# A nanobody against a bacterial Fido domain protein

A tyrosine sits next to a glutamate in a loop of the target, a bacterial Fido domain-containing protein, offering an aromatic ring and a negative charge side by side. The site continues across a largely hydrophobic helical surface to a second loop bearing threonine, lysine and leucine. The binder is a nanobody (VHH) of 118 residues. Every structure and outcome here comes from computational prediction, and none is an experimental measurement.

Target sequence: MYSKLCEQESIRFPLYEKQRKAIDAVVKTVEGSWFGVTRFSASEEKAVAYLCFIIKDHPVTDGNKRLALLWFKIYCEVFELRPQEPEYGYDALAVGIEKTKLEMDSLLEAVKLILFGKVDMYT

Starting nanobody: QVQLVESGGGLVQPGGSLRLSCVDSRSISSYILLNWYRQAPGKERELVAALFGDVPIGYADSVKGRFTISRDNAKNTVYLQMRDLKPEDTAVYYCNLLDLRTGERTPWGQGTQVTVSS

Residues are numbered sequentially along each chain, without an antibody numbering scheme. All mutations are in the binder, and each trial is compared with the parent, the best design up to that point.

## Contacts across the three CDRs

Trial 1 makes a change in CDR2: p.Asp54Asn. The predicted outcome for binding is a decline. In the parent, Asp54 forms hydrogen bonds with the target's Thr100 and with the backbone of its Lys101. With asparagine, the nanobody can no longer be placed on the target with confidence, so there are no new contacts to compare. The amide is about the size of the carboxylate, but it lacks the charge and exchanges an acceptor for a donor, which may suit this target loop less well. The parent keeps Asp54.

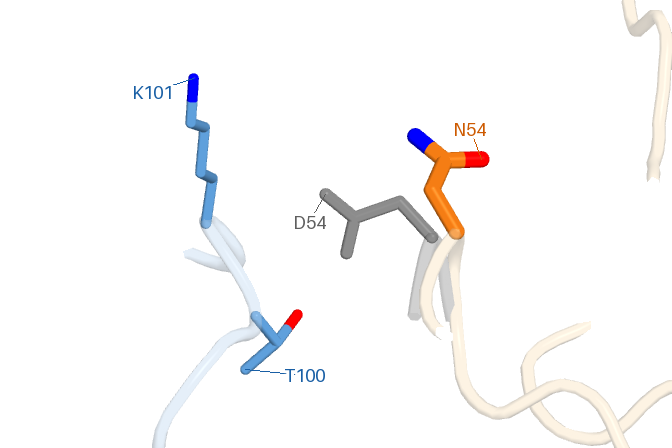
Close-up of p.Asp54Asn, with the old side chain in gray, the new one in orange and the target's Thr100 and Lys101 in blue. Throughout, dashed lines are the polar contacts of just the one model drawn; the discussion ignores those that don't recur across predictions.

In trial 2, the modelled outcome of p.Asn35Lys for engagement of the target is a large loss. Asn35, in CDR1, hydrogen-bonds to the target's Glu87, and the lysine variant has no reliable bound arrangement. A positive charge near a glutamate looks attractive on paper, but the binder's Tyr37 and Arg105 already engage that residue. A long, charged side chain may simply have no room here. The mutation is dropped.

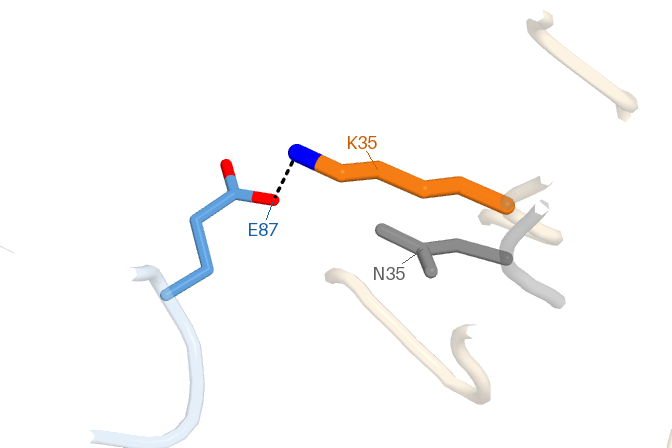
Close-up of p.Asn35Lys with the target's Glu87.

Introduced into CDR2 in trial 3, p.Val55Ile is a predicted setback for binding. Valine nestles against Gly96, Lys99 and Thr100 of the target, whereas isoleucine keeps only Lys99. Farther away, the binder's Leu33 and Ile57 gain contact with the target's Tyr88, and its Asn35 loses the hydrogen bond to Glu87. The extra carbon seems to spoil a close fit and shift the nanobody, so Val55 stays.

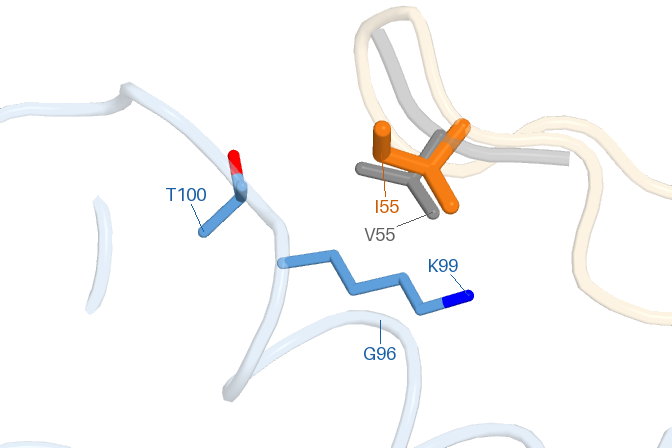
Close-up of p.Val55Ile with the target's Gly96, Lys99 and Thr100.

According to the structural model, p.Leu98Thr in trial 4 sharply decreases binding to the target. Leu98, in CDR3, rests against Leu113 on a target helix. With threonine, the position of the whole nanobody becomes uncertain. A shorter, more polar side chain is probably a poor substitute in this leucine-to-leucine contact, and the starting design remains the parent.

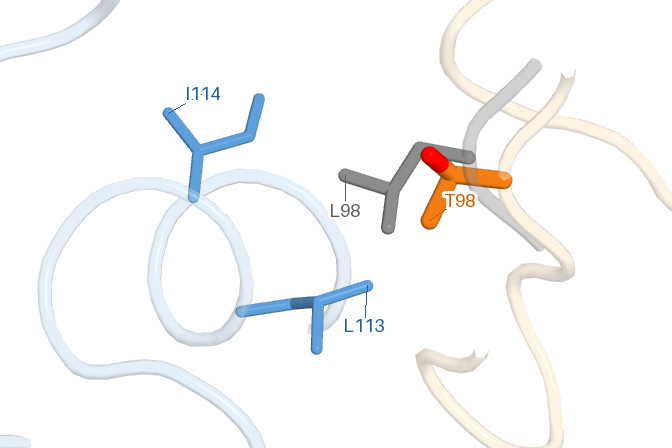
Close-up of p.Leu98Thr with the target's Leu113 and Ile114.

## CDR2 and the surface from Tyr88 to Leu102

Trial 5 brings the change p.Ala50Ser. The computed outcome for binding is an improvement. Both alanine and serine lie against the target's Tyr88, and the new hydroxyl shows no hydrogen bond to the target. The differences are elsewhere: the binder's Leu47 gains a backbone hydrogen bond to Tyr88, and its Leu33 reaches the target's Glu87 and Ile114. Meanwhile the binder's Tyr37 lets go of Glu87, and its Leu98 of Leu113. A subtle reseating of the nanobody may be responsible, though this mixture of gains and losses does not settle the cause. Ser50 is carried forward.

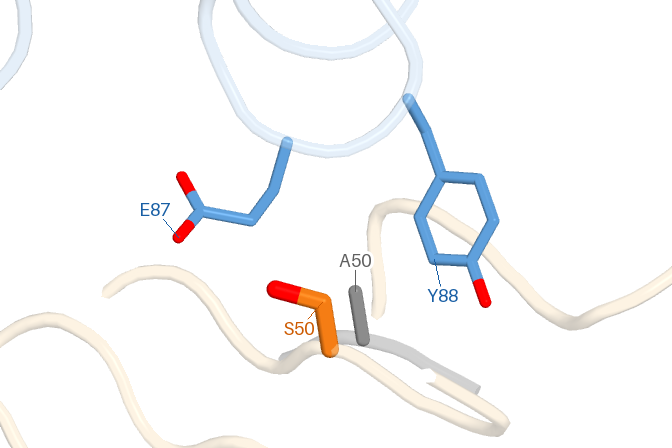
Close-up of p.Ala50Ser with the target's Glu87 and Tyr88.

In trial 6, the predicted outcome of p.Gly53Asp for engagement of the target is an improvement. Glycine only grazes the target's Thr100 and Leu102, while aspartate hydrogen-bonds to the first and sits against the second. The binder's Ile32 trades the target's Ile114 for Leu102, and its Phe52 gives up contact with Ile97 and Leu102. The likely benefit is that a short side chain fills unused space and presents an acceptor to the threonine. Asp53 joins Ser50 in the parent.

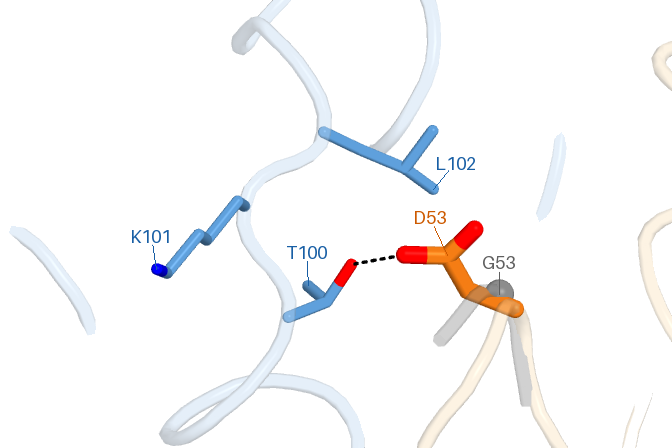
Close-up of p.Gly53Asp with the target's Thr100, Lys101 and Leu102.

Introduced in trial 7, p.Gly58Asn is a modelled improvement for binding. Where glycine hardly meets the target's Tyr88, asparagine makes steady contact. The binder's Leu33 also settles against Tyr88, and its Tyr37 recovers both packing and a hydrogen bond with Glu87. In exchange, the binder loses the Asn35 hydrogen bond to Glu87, along with the Leu47 backbone bond and the Ser50 packing at Tyr88. Replacing glycine could add surface, steady the backbone, or both. The parent now carries p.Ala50Ser/p.Gly53Asp/p.Gly58Asn.

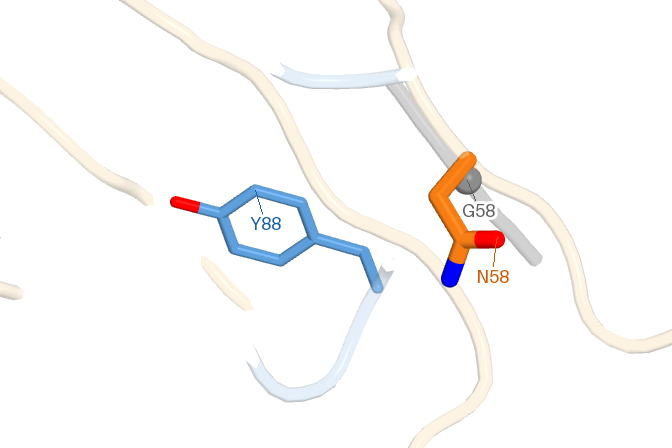
Close-up of p.Gly58Asn with the target's Tyr88.

The structural model indicates that p.Phe52Leu, in trial 8, greatly decreases binding to the target. The phenylalanine ring spans the target's Leu93, Gly96, Thr100, Leu107, Ala110 and Ile114, and of these leucine reaches only Gly96. The neighboring Asp53 loses its hydrogen bond to Thr100, and the binder's Leu98 leaves Leu113, although its Leu33 picks up Ile114. Hydrophobicity alone appears insufficient: this patch seems to need the breadth of a ring, which may also hold nearby residues in position. Phe52 is retained.

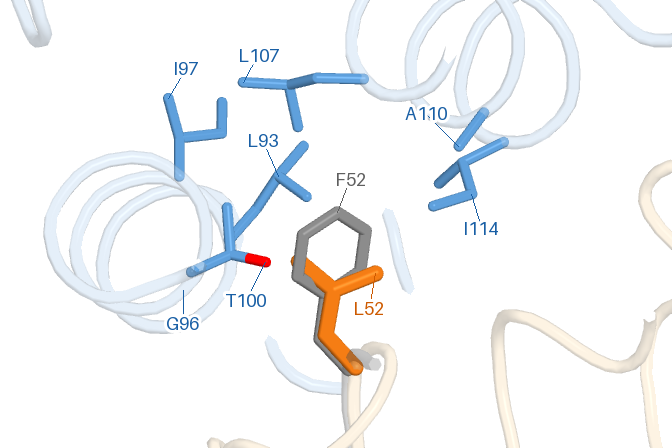
Close-up of p.Phe52Leu with the target's Leu93, Gly96, Ile97, Thr100, Leu107, Ala110 and Ile114.

Trial 9 makes the change p.Asn58Ser. The expected outcome for binding is essentially no change. Serine only brushes the target's Tyr88 and Ala92, but the binder's Ser50 regains contact with Tyr88. Since serine does about as well as asparagine, the advantage over glycine probably does not depend on the amide. A less flexible backbone would fit both results, as would the two binder positions sharing the work at the tyrosine. The parent keeps Asn58.

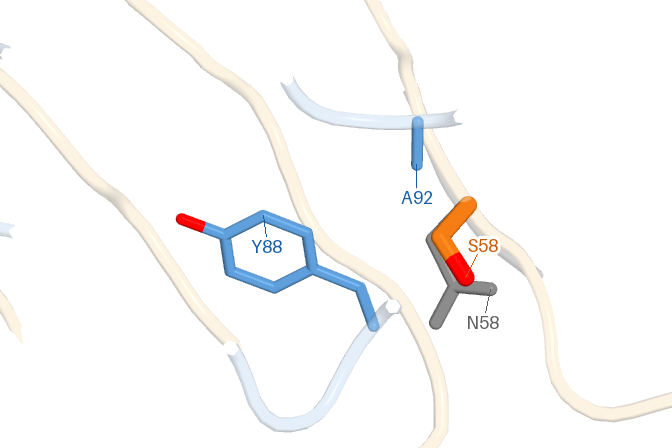
Close-up of p.Asn58Ser with the target's Tyr88 and Ala92.

In trial 10, the computed outcome of p.Val55Gln for engagement of the target is a large loss. In this parent, valine touches the target's Lys99 and Thr100, and glutamine holds on to Lys99 alone. Isoleucine also lost Thr100, so two larger side chains, one nonpolar and one polar, give up the same contact. That points to a need for valine's compact shape, with glutamine's polarity perhaps adding to the cost. Val55 stays.

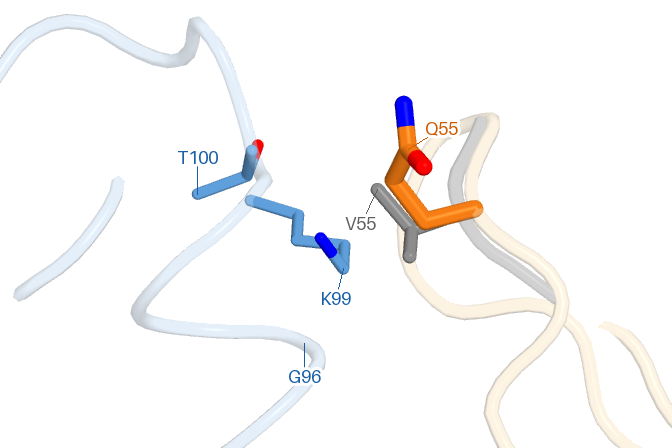
Close-up of p.Val55Gln with the target's Gly96, Lys99 and Thr100.

Introduced in trial 11, p.Ser50Thr is predicted to be a neutral change for binding. The parent's serine is in only marginal contact with the target's Tyr88, and threonine sits more firmly against it. The binder's Leu33 gains the target's Ile114, while its Phe52 loses Ala110. There seems to be room for the added methyl group, but no net benefit from it, and Ser50 remains.

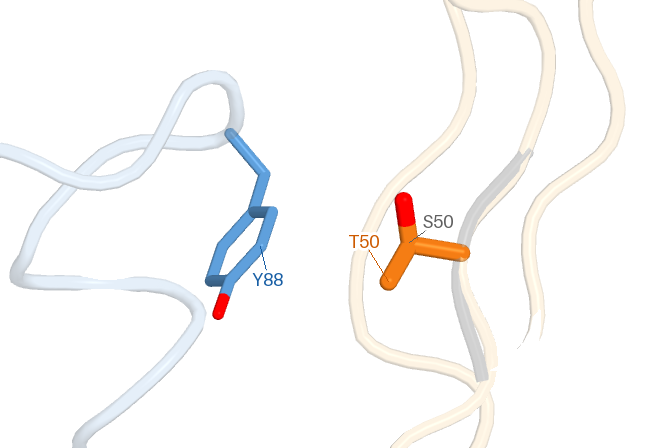
Close-up of p.Ser50Thr with the target's Tyr88.

## CDR3 and the surface around Leu113

According to the structural model, p.Arg101Met in trial 12 leaves binding to the target about the same. Neither the binder's arginine nor the methionine that replaces it makes lasting contact with the target. The positive charge therefore appears to contribute little at this position. The parent is unchanged.

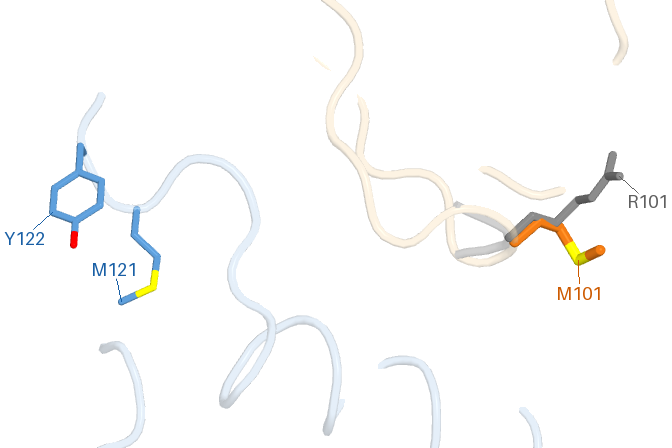
Close-up of p.Arg101Met with the target's Met121 and Tyr122.

Trial 13 changes the next binder residue: p.Thr102Ser. The modelled outcome for binding is no appreciable change. Threonine has no persistent partner on the target, and serine finds none either. Removing a methyl group outside the contact surface plausibly costs little, and the parent keeps its threonine.

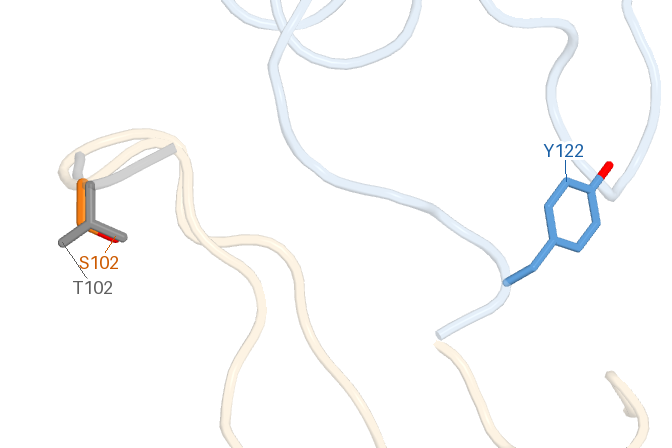
Close-up of p.Thr102Ser with the target's Tyr122.

In trial 14, the predicted outcome of p.Asp99Gln for engagement of the target is a large loss. The binder's Asp99 only skims the target's Leu113, and glutamine does the same, so direct contacts do not explain the result. The adjacent Leu98, however, loses its hold on Leu113. Aspartate may help shape CDR3 so that this leucine is presented to the helix. The mutation is not kept.

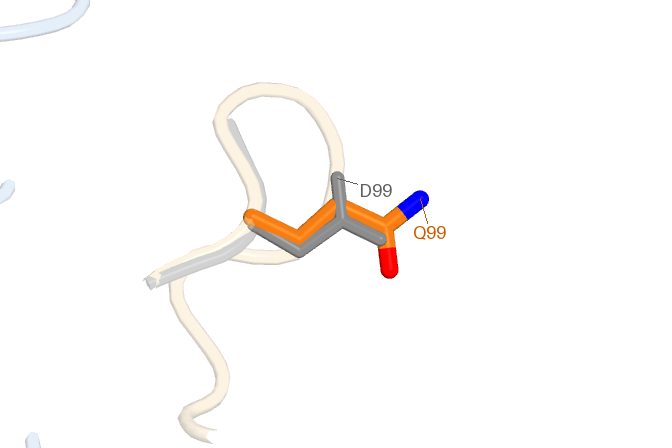
Close-up of p.Asp99Gln, with no target residue near enough to be drawn.

Introduced in trial 15, now alongside Ser50, Asp53 and Asn58, p.Leu98Thr is a major computed setback for binding. Leucine meets the target's Leu113, while threonine has no stable contact with the target. The binder's Phe52 also loses the target's Ala110, and its Leu100 loses Glu109. A salt bridge gained between the binder's Arg105 and the target's Glu87 does not compensate. The same outcome in two backgrounds supports the inference that this position needs leucine's hydrophobic reach, and Leu98 stays.

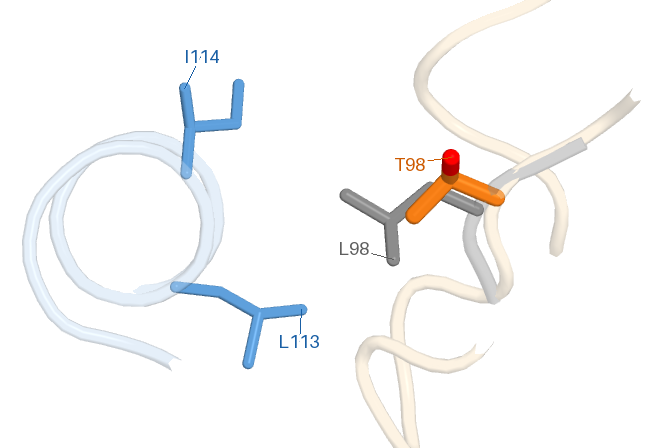
Close-up of p.Leu98Thr in the later parent, with the target's Leu113 and Ile114.

## The whole interface

The best design is the one from trial 7, carrying p.Ala50Ser/p.Gly53Asp/p.Gly58Asn. It is predicted to bind far better than the starting nanobody, and its interface is modelled with confidence.

Final nanobody: QVQLVESGGGLVQPGGSLRLSCVDSRSISSYILLNWYRQAPGKERELVASLFDDVPINYADSVKGRFTISRDNAKNTVYLQMRDLKPEDTAVYYCNLLDLRTGERTPWGQGTQVTVSS

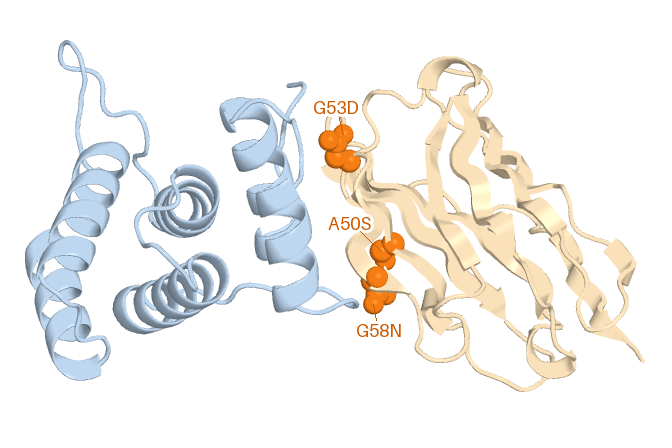
The final complex, with the target in pale blue, the binder in pale orange and the side chains changed by p.Ala50Ser/p.Gly53Asp/p.Gly58Asn as orange spheres.

Across the target's helices, the predictions favor a broad aromatic side chain at binder position 52 and a leucine at 98 to meet Leu113. They also favor keeping aspartate at binder position 99, although it has little direct contact. The binder's Ile32 and Leu100 add packing around the target's Ala110, but neither was varied.

At the target loop from Thr100 to Leu102, the predictions favor short acidic side chains at binder positions 53 and 54, with a compact valine at 55. Asp53 supplies a hydrogen bond to Thr100, whereas the preference for Asp54 rests on a trial in the starting design.

The target's Tyr88 is surrounded by the binder's Leu33, Leu47, Ile57 and Asn58, and its Glu87 takes a hydrogen bond from the framework residue Tyr37. Here the predictions favor small polar residues: serine or threonine at binder position 50, and asparagine or serine at 58. Binder positions 101 and 102 tolerate the substitutions tried. The changes to avoid, on these predictions, are shrinking the hydrophobic residues at 52 and 98, enlarging the valine at 55, replacing the aspartates at 54 and 99 with amides, and putting lysine at 35 in pursuit of the target's glutamate.